Substitutions in a minibinder against an LptE family protein

This site on an LptE family protein from a Deltaproteobacteria bacterium combines a strand edge, hydrophobic side chains and charged groups. A binder has to cover the nonpolar surface while replacing the hydrogen bonds that polar groups lose when water is displaced. The structures and binding effects below are a prediction model's presumably reasonable guesses, and none is measured.

Target sequence: MRCAAFLAALALAGCGYHLAGTGTTVPDGARSIRIEPFTNHTRETGLEVRLHRAVEDEFRRLGALRVVTDGDADLVLSGTIRSFTSVPVAFSATDEAVQYQGVMRVGMRLTERESGHVLFENKLLQESQDFGAVSGAVVTSSPRFQRGTINARDLPDLPNVQIGEARRRAAEVELIELLARDIYLQTMEGF

Starting binder, 64 residues: QSFINRLLSLRAEIRREYAKRGLDPNAEVYFVNEDGRPFVVYTDENGERVYAPLDEFMRELRAQ

Computed backbone of the complex, before any changes:
Amino acid sequence: MRCAAFLAALALAGCGYHLAGTGTTVPDGARSIRIEPFTNHTRETGLEVRLHRAVEDEFRRLGALRVVTDGDADLVLSGTIRSFTSVPVAFSATDEAVQYQGVMRVGMRLTERESGHVLFENKLLQESQDFGAVSGAVVTSSPRFQRGTINARDLPDLPNVQIGEARRRAAEVELIELLARDIYLQTMEGF
Amino acid sequence: QSFINRLLSLRAEIRREYAKRGLDPNAEVYFVNEDGRPFVVYTDENGERVYAPLDEFMRELRAQ
Repeated sequence: MRCAAFLAALALAGCGYHLAGTGTTVPDGARSIRIEPFTNHTRETGLEVRLHRAVEDEFRRLGALRVVTDGDADLVLSGTIRSFTSVPVAFSATDEAVQYQGVMRVGMRLTERESGHVLFENKLLQESQDFGAVSGAVVTSSPRFQRGTINARDLPDLPNVQIGEARRRAAEVELIELLARDIYLQTMEGF
Repeated sequence: QSFINRLLSLRAEIRREYAKRGLDPNAEVYFVNEDGRPFVVYTDENGERVYAPLDEFMRELRAQ
């Protein structure tokens, strides 16, 4: 790209740029934000509802901007859940995954409501959380489990699938909370 | 809000420079955090969307 071409693209706003009729209010007053429903590009339904709620909670908890749910705000935050994948990161001696890393990737965009112009964008916020596959889980049809003789020493024999899903869901909760905080920080601190 | 105010101020400066040069002061210009680094997205003279490092873009903008 040539510097001479950039010079030709330069522009100047006139006197009173906030007053020049772009529809933009002066930004030094109290500001408000509306959090739009998130777009979900993953196979996991409901992530967008949970993330949206978590982001709203983060903005309300930290209080720097007034959160608007019914009506117009000065700023509009929108976003996309781009992916949620689980990657094996540790294996047993029999080459079975015993630990996974969940990775969630989101993008966010900040728009001025009045003008409809995008102000700021970050296409990739990412968080990861490790969770274990339960080794030593027992099949639910185990005679000891069905006979009611299970004790604390039998806990590794519990169904691996059910325990693994619970750990994956706990990791999901943590990832959503981390990403909501990241989205807040990107909005308020950026780069 | 300090970050948001800084972005609004930068865009106002860009719009002022665009108007001075007879360019559209309402041309879509926005800021991107890409891998922790700030960029500006704008439309070049050929009508194509381009990314430029924020510091380089502002330096050339201000060199006038």

The binder meets the target mainly through its first helix and first strand. Each step is compared with the parent, the best design so far, which changes only where stated.

1. Changing arginine 11 to glutamine in the binder's first helix is predicted to weaken binding greatly. The arginine forms a salt bridge with target Glu112, whereas the variant cannot be placed with confidence. This parent may depend on that charge pair, which a shorter, neutral side chain cannot supply.

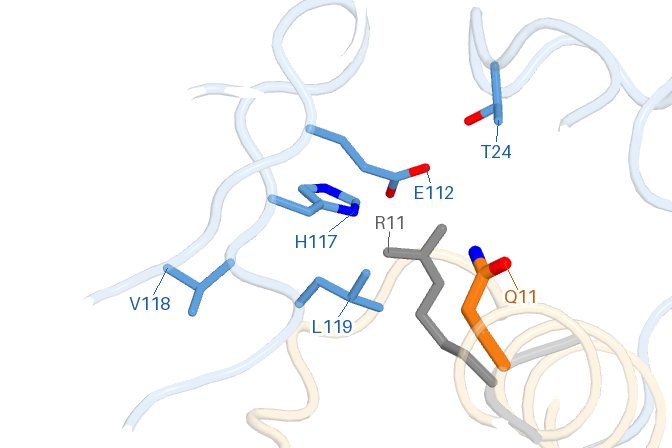
Arginine 11 to glutamine, overlaid on the parent's pose, with the old side chain gray, the new one orange and target residues including Glu112 and Leu119 blue. The close-ups each come from a single predicted structure, whose polar contacts are dashed; the description keeps to bonds found in a majority of the models.

2. Leucine 7 to tryptophan, in the same helix, is predicted to be very harmful. Both side chains lie against target Leu119 and Phe120, but tryptophan also reaches Gly190 and hydrogen-bonds to the backbone of Gln186 and Thr187. The binder sits differently, suggesting that the bulky ring does not fit the original arrangement.

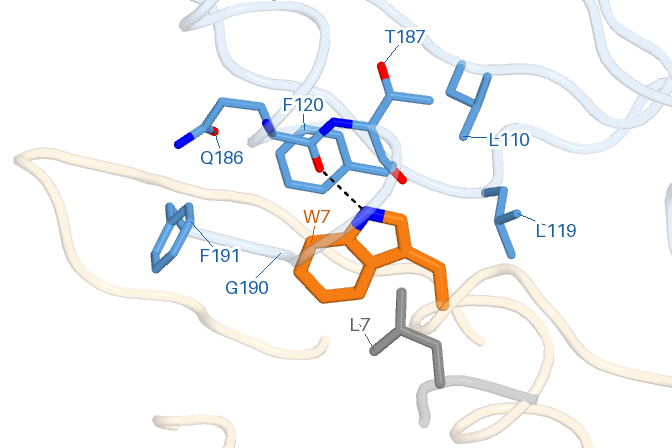
Leucine 7 to tryptophan, with target Leu119, Phe120, Gln186, Thr187 and Gly190.

3. In the first strand, phenylalanine 31 to alanine is predicted to weaken binding sharply. The phenylalanine pairs its backbone with target Leu119 and Glu121 and rests against Leu119, while alanine yields no reliable placement. Since alanine offers the same backbone groups, the pairing probably needs support from a larger hydrophobic side chain.

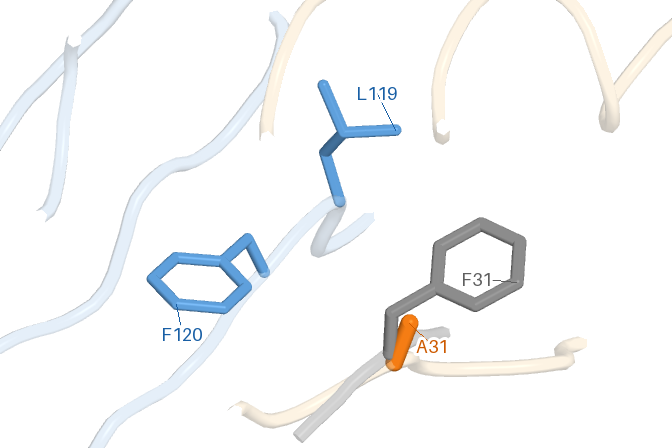
Phenylalanine 31 to alanine, overlaid on the parent's pose, with target Leu119 and Phe120.

4. Phenylalanine 3 to tyrosine, early in the first helix, is predicted to be highly harmful. Phenylalanine sits among target Phe120 and residues Met188 to Phe191, but the variant's position is uncertain. The added hydroxyl may be costly to bury there.

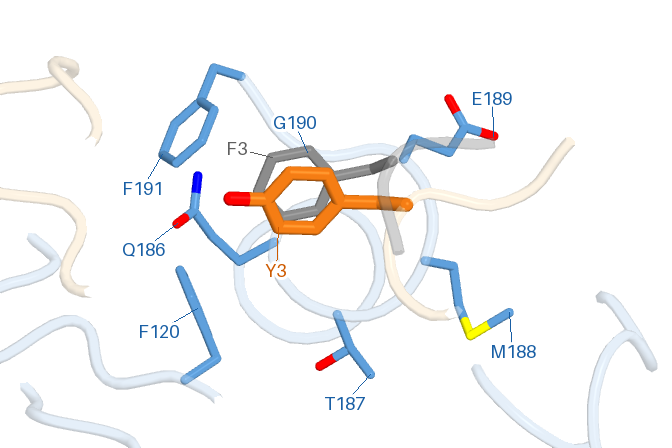
Phenylalanine 3 to tyrosine, with target Phe120 and Gln186 to Phe191.

5. Binding is predicted to weaken greatly on changing arginine 11 to tyrosine. The parent's salt bridge to target Glu112 gives way to a complex with no dependable geometry. As with glutamine, loss of the positive charge is a plausible cause in this parent.

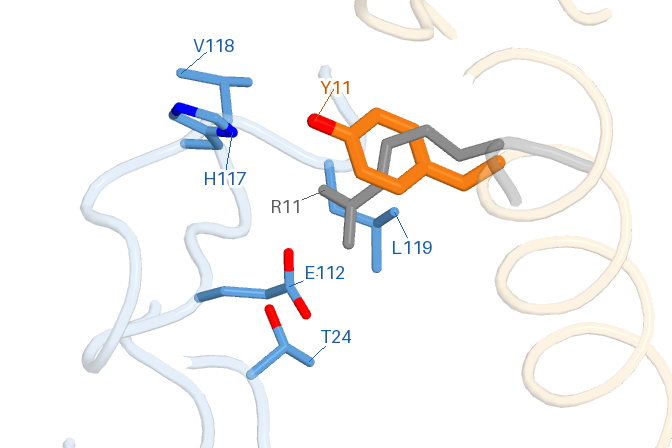
Arginine 11 to tyrosine, overlaid on the parent's pose, with target Glu112 and His117 to Leu119.

6. Proline 38 to leucine, in the second strand, is predicted to strengthen binding greatly, and the variant becomes the parent. Proline rests on target Phe191, whereas leucine only grazes Phe120. The binder shifts, its Phe3 and Asn33 lose target Phe191, and Phe3 also loses Met188. These contacts do not explain the gain. Leucine may suit the strand better because it has the backbone NH and conformational freedom that proline lacks.

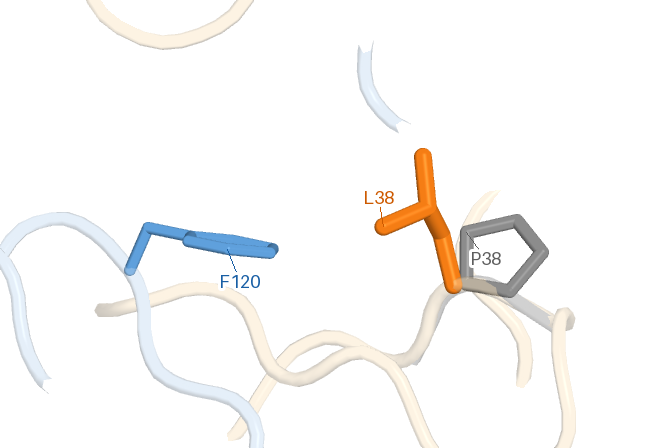
Proline 38 to leucine, with the old binder overlaid on the new pose beside target Phe120.

7. Arginine 6 to tyrosine, in the first helix, is predicted to be harmful. Neither residue keeps a consistent contact with the target. The binder shifts, but the contacts offer no explanation for the loss.

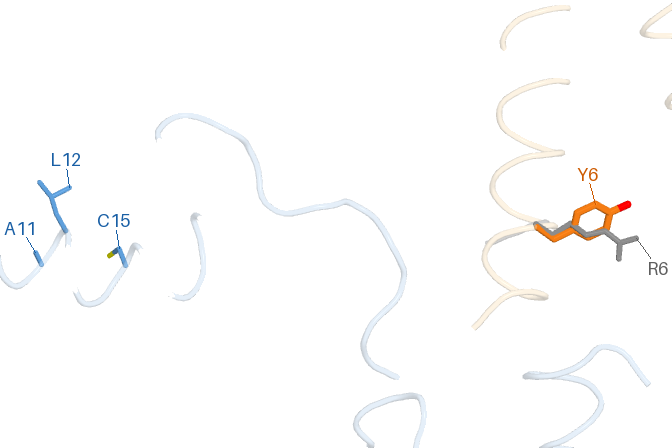
Arginine 6 to tyrosine, with target Ala11, Leu12 and Cys15.

8. Changing isoleucine 4 to valine in the first helix is predicted to be helpful, and the substitution joins Leu38 in the parent. Isoleucine touches target Leu75, Leu110, Thr187 and Met188. Valine keeps Leu75 and Thr187 and adds a backbone hydrogen bond to Thr187. Binder Phe3 gains packing against Thr187 and Met188 and a backbone hydrogen bond to Met188, although binder Tyr51 loses its hydrogen bond to target Lys123. The smaller side chain seems to let the helix settle against the target backbone.

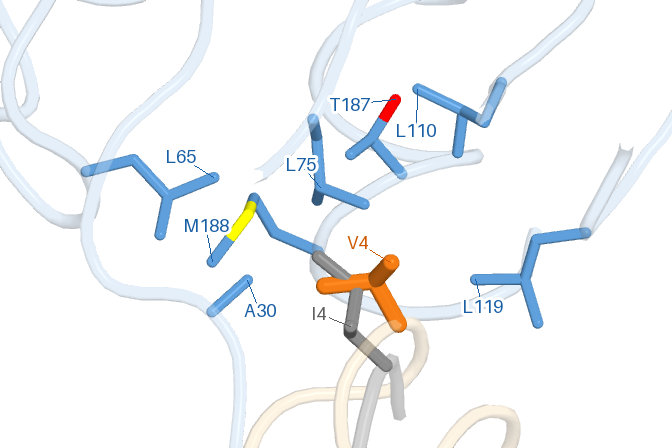
Isoleucine 4 to valine, with target Leu75, Leu110, Thr187 and Met188.

9. Arginine 11 to glutamine, made in this parent, is predicted to be harmless, with no clear gain, and is not kept. Glutamine loses the salt bridge to target Glu112 but retains the hydrogen bond to the Val118 backbone and the contact with Leu119. The binder shifts, and its Arg15 gains packing against target His117. The contrast with step 1 suggests that, with Val4 and Leu38 present, the interface relies less on the charge pair.

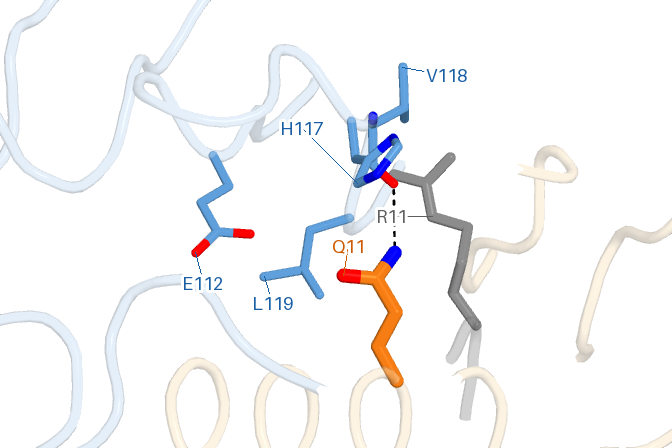
Arginine 11 to glutamine, with target Glu112, His117, Val118 and Leu119.

10. Asparagine 26 to tyrosine, in a binder loop, leaves predicted binding about the same. Either residue just brushes target His117, so the ring apparently finds little extra surface to cover.

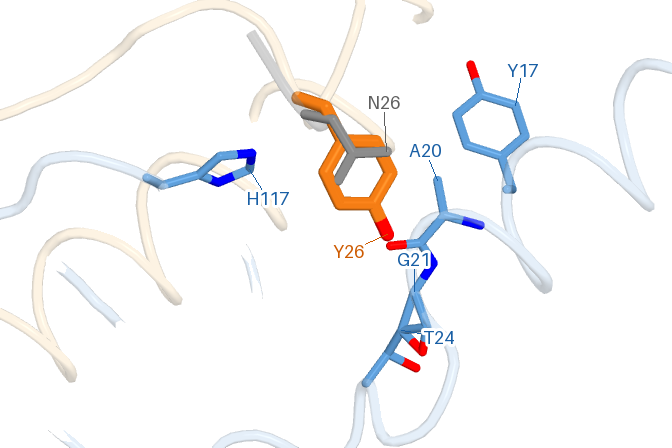
Asparagine 26 to tyrosine, with the old binder overlaid on the new pose and target Tyr17, Thr24 and His117.

11. Phenylalanine 31 to tryptophan is predicted to weaken binding. The backbone pairing with target Leu119 and Glu121 and the packing against Leu119 persist, and binder Leu38 gains firmer contact with target Phe120. The contacts do not account for the loss, though the alanine and tryptophan results together suggest a preference for phenylalanine's size.

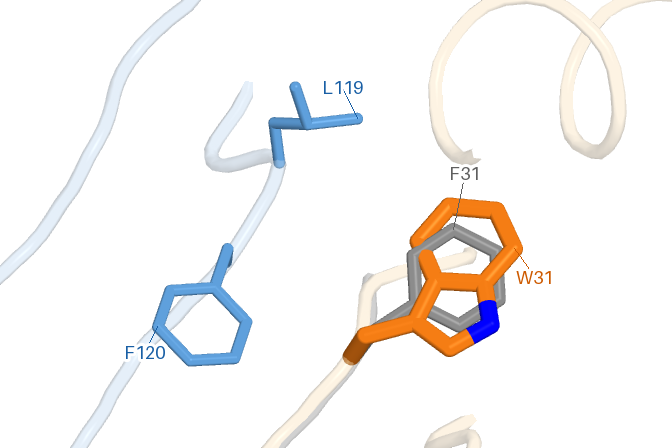
Phenylalanine 31 to tryptophan, with target Leu119 and Phe120.

12. Changing phenylalanine 3 to asparagine is predicted to be very harmful. Asparagine keeps the contacts with target Met188 to Gly190 and adds a hydrogen bond to the Gln186 backbone, but gives up Phe120 and Thr187. The binder shifts, and its Val4 also loses packing against Thr187. A polar bond seems a poor exchange for the ring's hydrophobic surface.

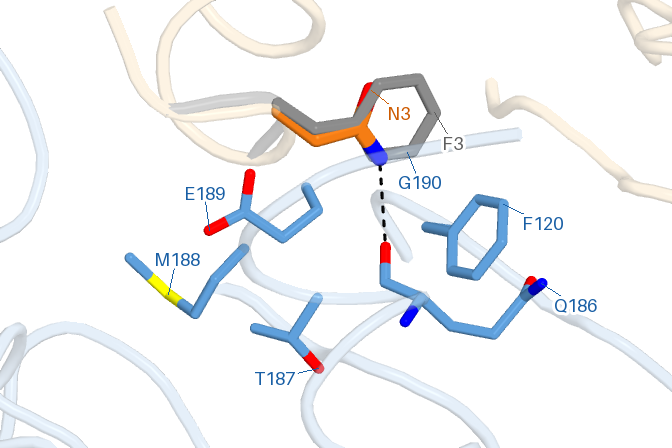
Phenylalanine 3 to asparagine, with target Phe120 and Gln186 to Gly190.

13. With leucine 38 to tryptophan, binding is predicted to weaken. Where leucine skims target Phe120, tryptophan lies against Phe120, Gln186 and Gly190 and hydrogen-bonds to the Gly190 backbone. Binder Val4, Tyr30 and Phe31 also gain contacts, but binder Phe3 and Asn33 lose Phe120, and Phe3 loses Thr187. The large ring may compete with Phe3 for the same patch.

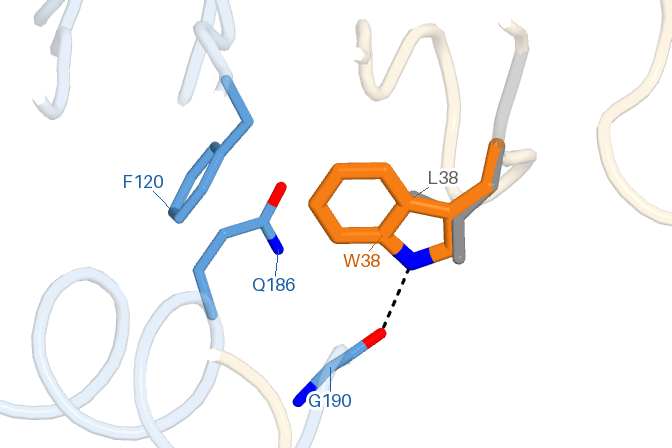
Leucine 38 to tryptophan, with the old binder overlaid on the new pose and target Phe120, Gln186 and Gly190.

14. Leucine 8 to methionine, in the first helix, is predicted to be harmless but brings no advantage. Both residues lean on target Glu112 and Leu119, suggesting that either medium-sized hydrophobic side chain can fill this space.

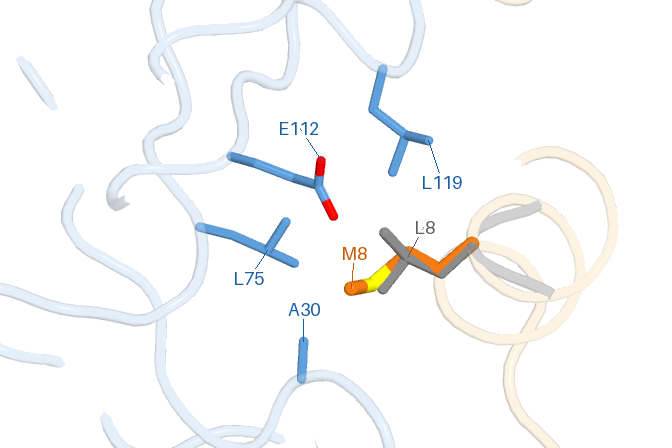
Leucine 8 to methionine, with the old binder overlaid on the new pose and target Leu75, Glu112 and Leu119.

15. In the same helix, asparagine 5 to glutamate is predicted to be neutral. Asparagine touches target Gly29 and hydrogen-bonds to the Ala30 backbone, while glutamate makes no lasting contact. Those interactions probably contribute little.

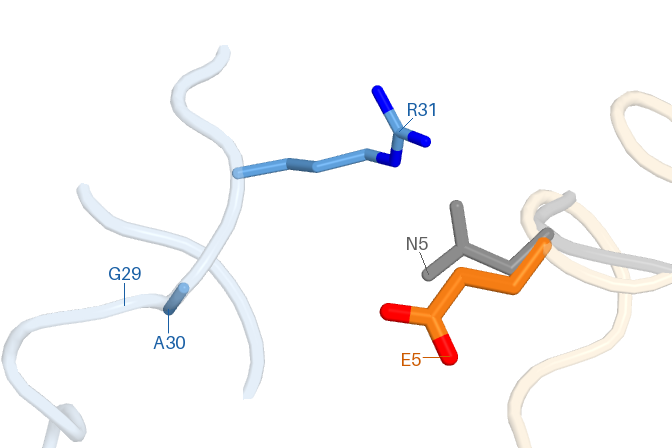
Asparagine 5 to glutamate, with target Gly29, Ala30 and Arg31.

16. Phenylalanine 3 to isoleucine is predicted to weaken binding severely. Isoleucine still meets target Glu189 and Gly190 but loses Phe120, Thr187 and Met188, including the backbone hydrogen bond. Hydrophobicity alone appears insufficient without the ring's reach and flat shape.

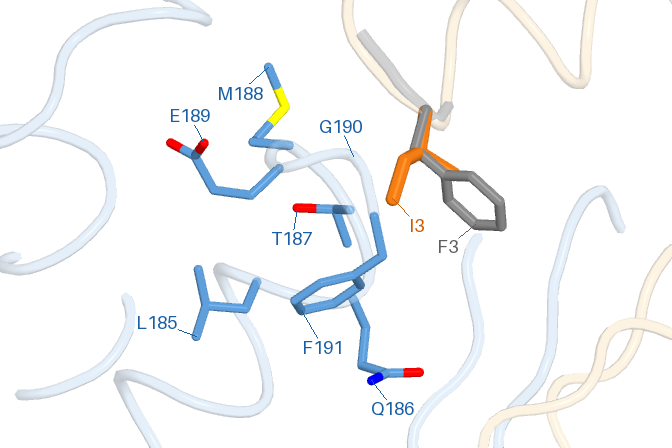
Phenylalanine 3 to isoleucine, with target Leu185 to Phe191.

The best design of the series comes from step 8 and carries proline 38 to leucine and isoleucine 4 to valine. It is predicted to bind far better than the starting design, and its interface is modelled with confidence.

Final binder: QSFVNRLLSLRAEIRREYAKRGLDPNAEVYFVNEDGRLFVVYTDENGERVYAPLDEFMRELRAQ

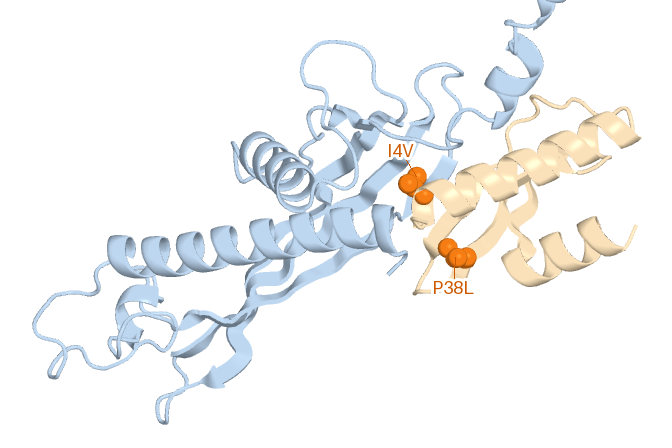
The final complex, with the target pale blue, the binder pale orange and the substituted side chains, Val4 and Leu38, as orange spheres.

Against this target, the predictions favor a helix and a strand that together cover target Leu119 and Phe120. On the binder's strand, Phe31 and Asn33 pair with the target backbone, and position 31 does better with phenylalanine than with alanine or tryptophan. On the helix, the favored residues are phenylalanine at position 3, a small branched valine at 4, leucine at 7, and leucine or methionine at 8. Arginine at 11, facing target Glu112, is the safer choice, although glutamine is tolerated alongside Val4 and Leu38. Positions 5 and 26 accept the substitutions tried.

The predictions argue against proline at binder position 38, where leucine does best despite little target contact, and against tyrosine at 6. They also disfavor polar or aliphatic replacements for Phe3, and tryptophan at 7, 31 or 38, even where it adds contacts.